# Substitutions in a nanobody against a DUF5710 domain-containing protein

Target, a DUF5710 domain-containing protein from Lachnospiraceae: MALILKVPYEEKDEAKVLGAKWNPQLKKWYVEKRKDYHKFTKWILGDKEQVYILCDYFYVVEGLHTCFKCRNLTQVIGYGVKKYFDVCNPELYGDEKAWSFEDDEIHIASHIYPLPEKVLNYLKDKYGYYESYSKTIQSSYLANHCSNCKVIQGDFYLFGEVDSPFFIDSEERARKLKLYRVPLKNDIIVEADIGRGSEDWLIEVFAQSIDLSIDGRVE

Starting nanobody, numbered sequentially rather than by an antibody scheme: EVQLLESGGGEVQPGGSLRLSCAASGFTLGFRIMSWYRQAPGKQREWVSTIELGGLTYYAESVKGRFTISRDNAKNTLYLQMSSLRAEDTAVYYCAKRRGFFFGSENDISSWGQGTLVTVKP

Structure prediction before any mutation:
Amino acid sequence: MALILKVPYEEKDEAKVLGAKWNPQLKKWYVEKRKDYHKFTKWILGDKEQVYILCDYFYVVEGLHTCFKCRNLTQVIGYGVKKYFDVCNPELYGDEKAWSFEDDEIHIASHIYPLPEKVLNYLKDKYGYYESYSKTIQSSYLANHCSNCKVIQGDFYLFGEVDSPFFIDSEERARKLKLYRVPLKNDIIVEADIGRGSEDWLIEVFAQSIDLSIDGRVE
Amino acid sequence: EVQLLESGGGEVQPGGSLRLSCAASGFTLGFRIMSWYRQAPGKQREWVSTIELGGLTYYAESVKGRFTISRDNAKNTLYLQMSSLRAEDTAVYYCAKRRGFFFGSENDISSWGQGTLVTVKP
């Protein structure tokens, strides 16, 4: 699997010296080997304090939730990640936290940005999962809405609170999850909010796994 | 450098009010999940309040109705308005930048402020 980079034209010689290769069809630079990704931190992070590199696949995770307002049962969406780099900016977090690689357990993520377009379109079509505008941030963000009353289901009630559908602390809760595996053509750079729960091993063991035919693509 | 600088702590009588501020630098505060925690002497640090991306707010049961979390994205600053203060609210209050969503846990905290002391006189 390769990692596509956004390299400004004036920096192309620097990327080439570090071992990046040019893809003439995509008109993009790429890094072929995961062991070399760290050499390209400048372009992987850009001006951000942290990103993740998702490798091989990730999951769309479907849970079932009683709406906080109308009390009807509604499907809700989160994400699962297992194989990824945790990439912290060394100038902001220090070298000790700069890079790590995880491939141990499926962890729940409440948000992934950017989401591959085909996955986003699938979710908007199938679920109450779409953008809502927030005047507070002067931007839109993806949120779960009740399928019946359309009220936003806040992340605390889905991910953060004990007894929420994505707070996995028992076999019983893990069994209520459906994991839809999304294969990636290439490794992808994302921002995400990943919760690392002590019982997350239960997710892979007990959740129902379903393969999707969605082809995930990154820029 | 990611930095969180709390201010606004001090001494107050029971029933009084204080507003805590947390000036953030090195990231855009409005695009992150932000929390307040507190640690009373001899106790574990505990979650107080969280504001999430869309502006929705959440509170520990012990402070619900008395504390209000808010932010000013133009000033890149987080606030905690505390009212009806009680002796048990005496603690060092910490601003926290989150990497995840387990609001009752410190496992998802990527950065902490140094804290500001709030003392509610007995």

All structures and binding effects described here were predicted by computation, not measured in a laboratory.

## G100→R

Predicted binding fell sharply with G100→R. This CDR3 glycine had only grazed target D193 and I194, and the mutant could not be placed reliably on the target. Arginine may have been too bulky, or the loop may have needed glycine's flexibility.

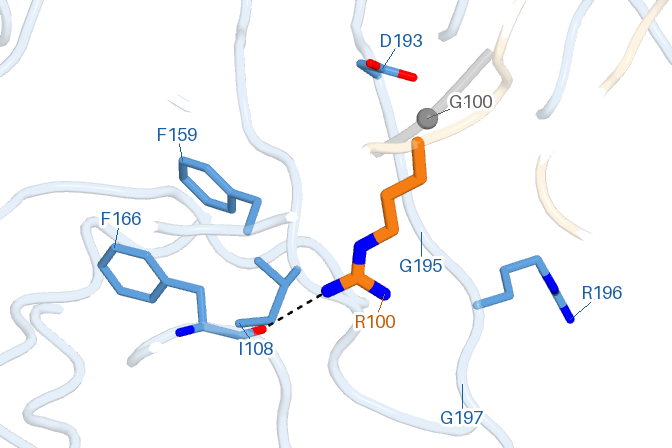
G100→R near target D193, G195 and R196, with the old residue gray, the new one orange and target residues blue. Dashes in these pictures mark polar contacts in a single prediction; a bond that most other predictions lack is treated as absent in the text.

## G30→D

Binding was modelled for G30→D, which weakened it. In CDR1, G30 had lain just within reach of target I137. With no dependable structure for the mutant, that faint contact left the loss unexplained.

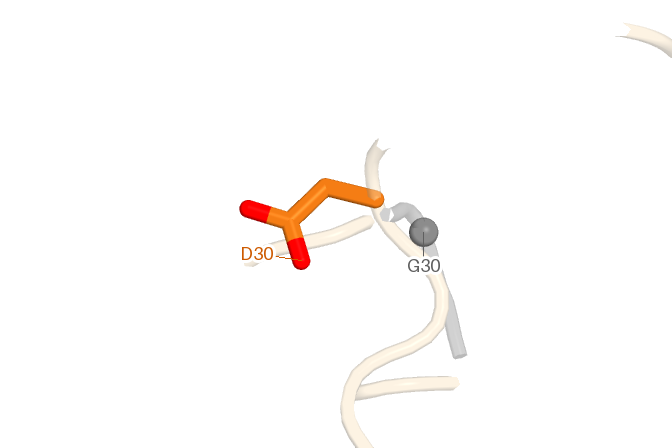
G30→D, with no target residue close enough to draw.

## E52→A

With E52→A, the binder was predicted to hold the target far less firmly. The CDR2 glutamate had rested against target D155 and hydrogen-bonded to its backbone, despite their like charges. The mutant's placement was uncertain, but the result suggested that those contacts outweighed the repulsion.

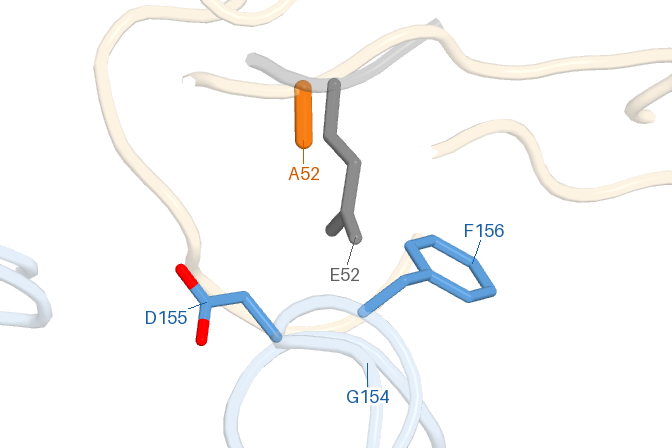
E52→A beside target G154, D155 and F156.

## F102→R

Predicted binding rose sharply with F102→R, and this mutant became the best design so far. The CDR3 phenylalanine had lain against target F167, G195, R196 and G197, whereas arginine formed a salt bridge with target D200.

Elsewhere, binder E52 gained a hydrogen bond to the backbone of target F156, binder R99 lost one to target Q50, and binder F101 lost contact with target D193 and I194. The new charge pair probably helped offset those losses.

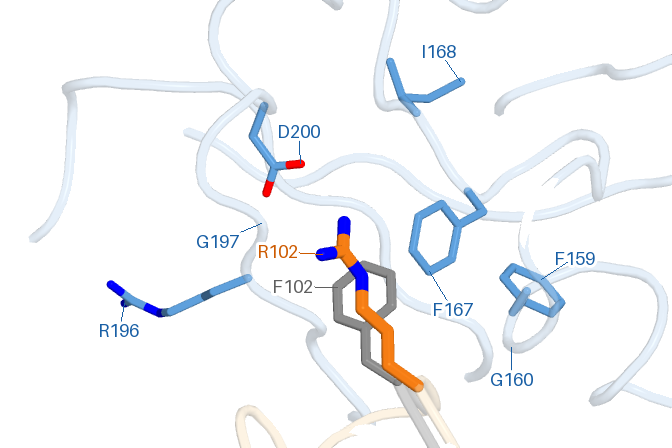
F102→R among target F167, R196, G197 and D200.

## R99→P

Binding was computed for R99→P, which hurt it badly. In CDR3, R99 had made a backbone-to-backbone hydrogen bond with I194, on a target strand. No reliable complex emerged for the mutant. Proline lacks an amide hydrogen and restricts the backbone, either of which could have disrupted the pairing.

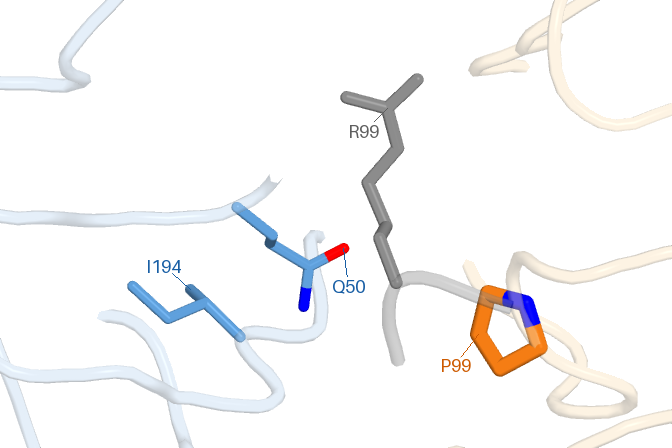
R99→P laid onto the earlier design's pose, near target Q50 and I194.

## G54→F

With G54→F, the binder's predicted grip was much weaker. The backbone of this CDR2 glycine had hydrogen-bonded to target S134. The mutant had no clear binding position, perhaps because so close an approach left no room for a ring.

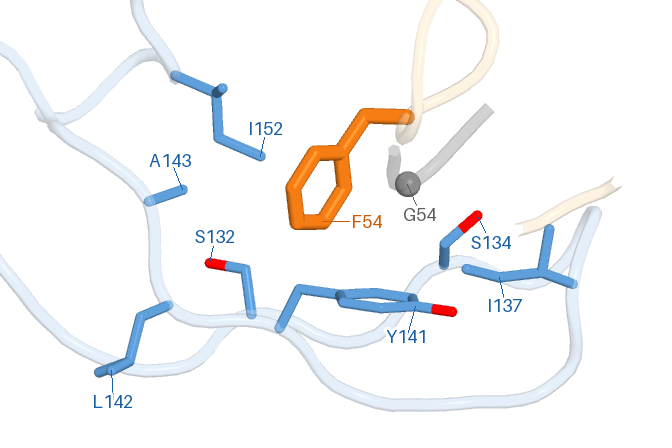
G54→F among target S134, I137, Y141 and I152.

## Y58→F

Expected binding dropped steeply with Y58→F. The CDR2 tyrosine had leaned on target F156 and Y157, and the mutant's contacts could not be assigned. Phenylalanine keeps the ring, so the hydroxyl apparently mattered, although the old contacts did not show why.

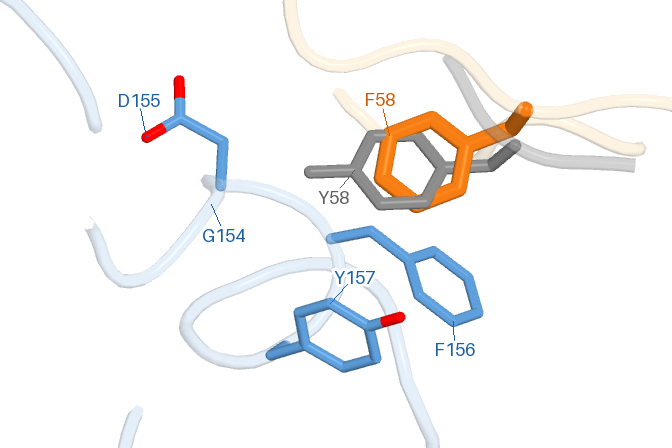
Y58→F beside target F156 and Y157.

## D108→E

Binding was modelled for D108→E, which greatly reduced it. The CDR3 aspartate had only brushed target G195 and R196, and the mutant gave no trustworthy complex. Since the charge was unchanged, the extra length may have disturbed the loop.

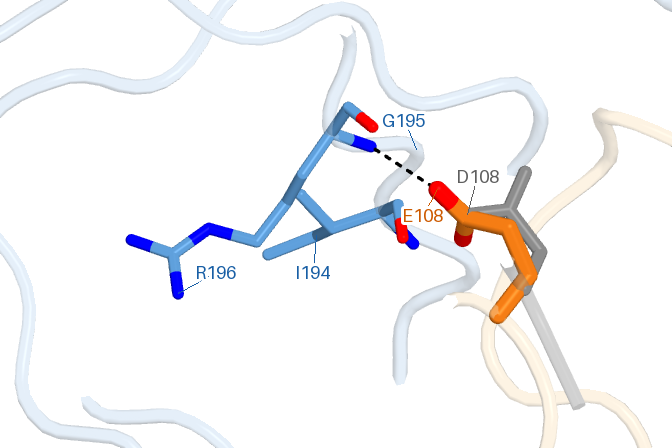
D108→E near target I194, G195 and R196.

## G104→D

With G104→D, the binder was predicted to hold the target more firmly, and D104 joined R102 in the best design so far. This CDR3 glycine had made no consistent contact, while aspartate rested against target F167. The added contact or a less flexible loop may have helped, as no salt bridge appeared.

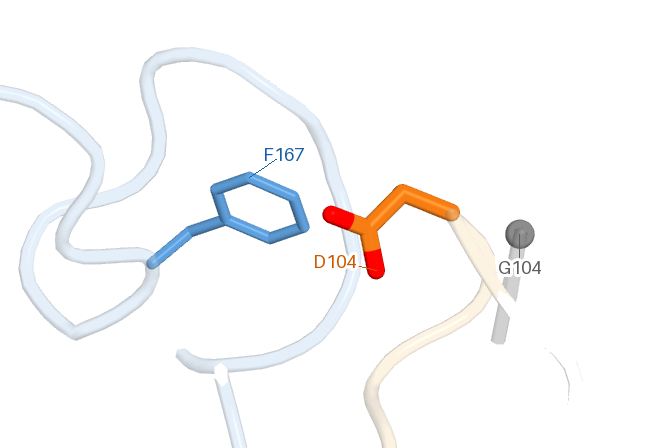
G104→D beside target F167, with the old binder laid onto the new pose.

## F31→K

Predicted binding went down greatly with F31→K. The CDR1 phenylalanine had no persistent target contact, and lysine scarcely reached target E191. Binder R32 gained packing against target E49, while framework residue V2 lost it. These small shifts did not explain the drop, though the ring may have supported the nanobody's own loop.

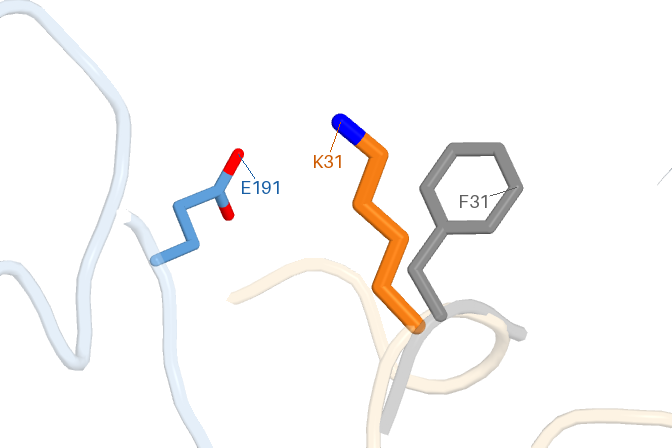
F31→K near target E191.

## I33→K

Binding was computed for I33→K, which severely weakened it. This CDR1 isoleucine had sat against target D193. Lysine might seem a natural partner for an aspartate, yet the mutant could not be positioned with confidence. A compact hydrophobic shape probably mattered more than an opposite charge.

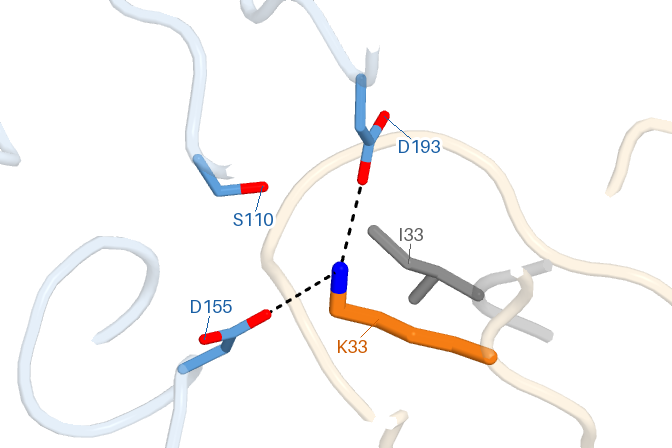
I33→K near target S110, D155 and D193.

## K97→E

With K97→E, the modelled hold on the target was far looser. The CDR3 lysine had packed against target E49, formed a salt bridge with it and hydrogen-bonded to target Q50. The mutant's structure was uncertain, but reversing the charge likely turned attraction into repulsion.

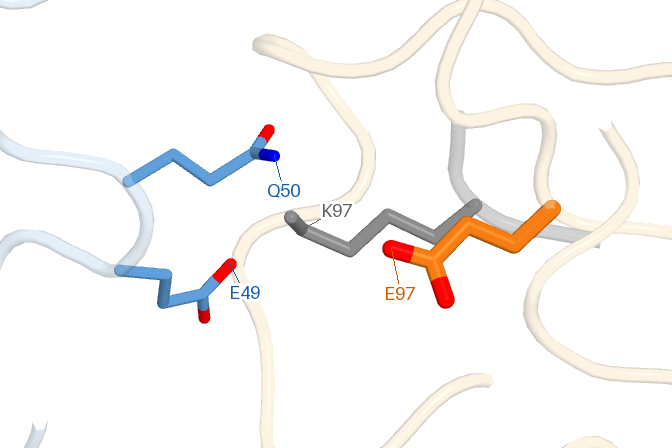
K97→E beside target E49 and Q50.

## R32→K

Computed binding fell a long way with R32→K. The CDR1 arginine had formed salt bridges with target E49 and E191 while touching target Q50. Lysine kept only the E191 bridge, suggesting that spanning both acids required arginine's longer reach and broad guanidinium group.

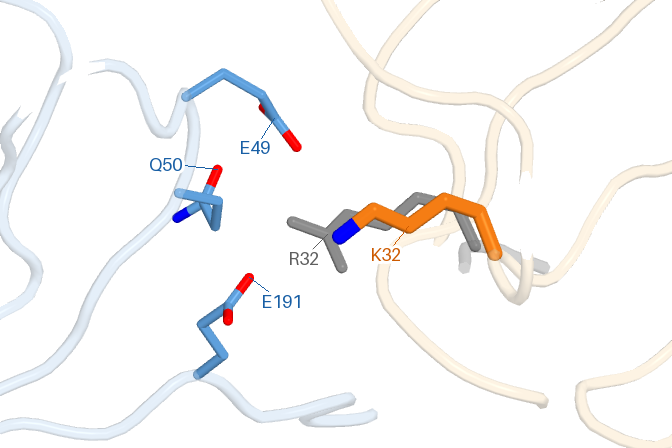
R32→K among target E49, Q50 and E191.

## R32→Y

Binding was modelled for R32→Y, which also hurt it greatly. No convincing complex was obtained. Uncharged tyrosine could not replace the salt bridges to target E49 and E191, so bulk alone seemed no more sufficient here than charge alone.

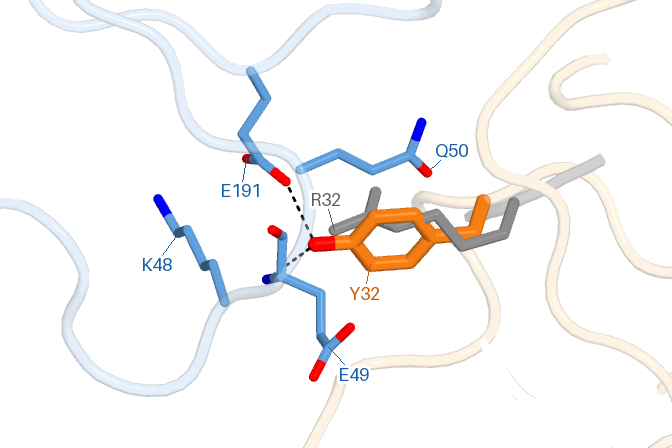
R32→Y among target K48, E49, Q50 and E191.

## E52→D

With E52→D, the binder was expected to hold on much less firmly. Glutamate had contacted target G154 and D155 and hydrogen-bonded to the backbones of target D155 and F156. The mutant's placement was unresolved, but aspartate, like alanine, probably could not supply those bonds, in this case for lack of reach.

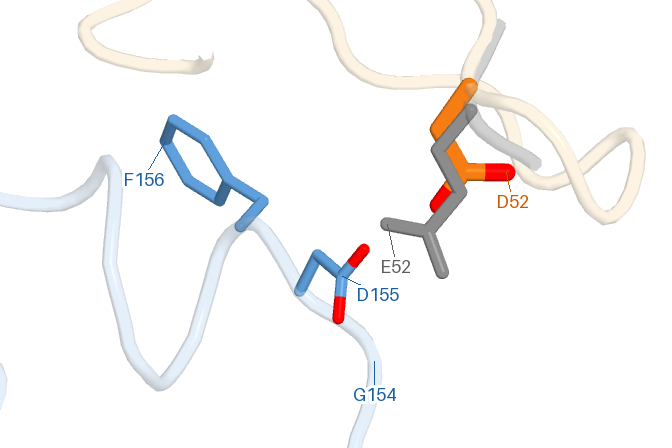
E52→D beside target G154, D155 and F156.

## R102→F

Predicted binding declined sharply with R102→F, which restored the starting residue. In the best design so far, arginine had rested on target F167, and the reverted mutant had no dependable binding position. That contact alone did not explain the loss, but the preference for arginine persisted with binder D104 present.

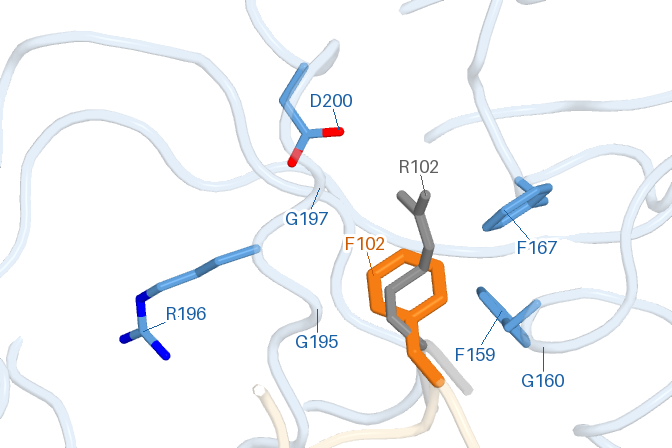
R102→F among target F167, G195, G197 and D200.

## L53→R

Binding was computed for L53→R, which improved it, and the substitution was kept. The CDR2 leucine had nestled against target H111. Arginine preserved that packing and added a hydrogen bond to the same residue, while binder R102 gained contacts with target G195 and G197. A long aliphatic stem with a polar tip plausibly suited the histidine better than a purely hydrophobic side chain.

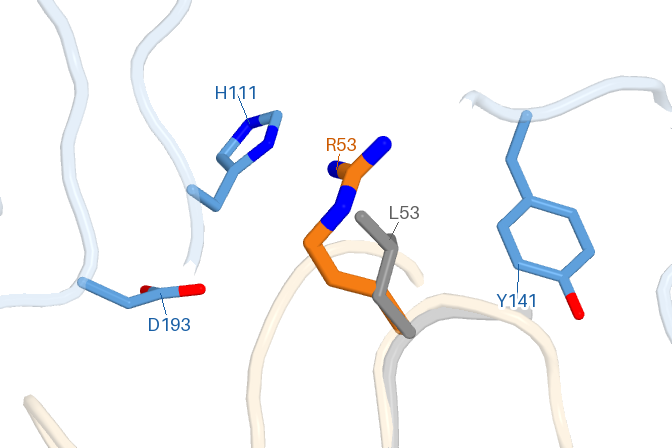
L53→R near target H111, Y141 and D193.

## The design with L53→R, F102→R and G104→D

The best design overall carried these three substitutions and was predicted to bind far better than the starting nanobody.

Final sequence: EVQLLESGGGEVQPGGSLRLSCAASGFTLGFRIMSWYRQAPGKQREWVSTIERGGLTYYAESVKGRFTISRDNAKNTLYLQMSSLRAEDTAVYYCAKRRGFRFDSENDISSWGQGTLVTVKP

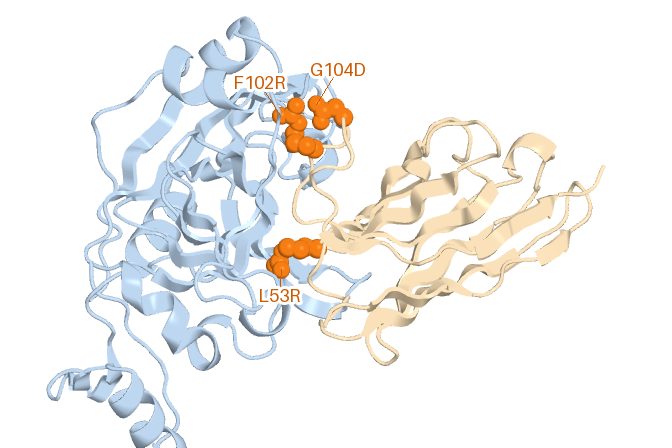
The final complex, with the target pale blue, the binder pale orange and binder side chains R53, R102 and D104 as orange spheres.

## What this target wants from a binder

The predictions favored positive side chains facing the target's acids: binder R32 between target E49 and E191, binder K97 at target E49, and binder R102 at target D200. In the final model, R102 also hydrogen-bonded to the backbone of target I168. Arginine at binder position 53 suited target H111, and aspartate at 104 suited target F167.

They also favored keeping the hydrogen bonds that involved backbone atoms, with a full-length glutamate at binder position 52, glycine at 54 and no proline at 99. Binder aromatics W47, Y58, F101 and F103 gathered around F156 on a target helix, although only Y58 was varied.

The predictions argued against replacing binder G30 with aspartate, G100 with arginine, or F31 and I33 with lysine, and against reversing the charge of K97. Even the conservative substitutions R32→K, E52→D, Y58→F and D108→E carried large predicted costs, so the original side chains were favored over their closest chemical relatives.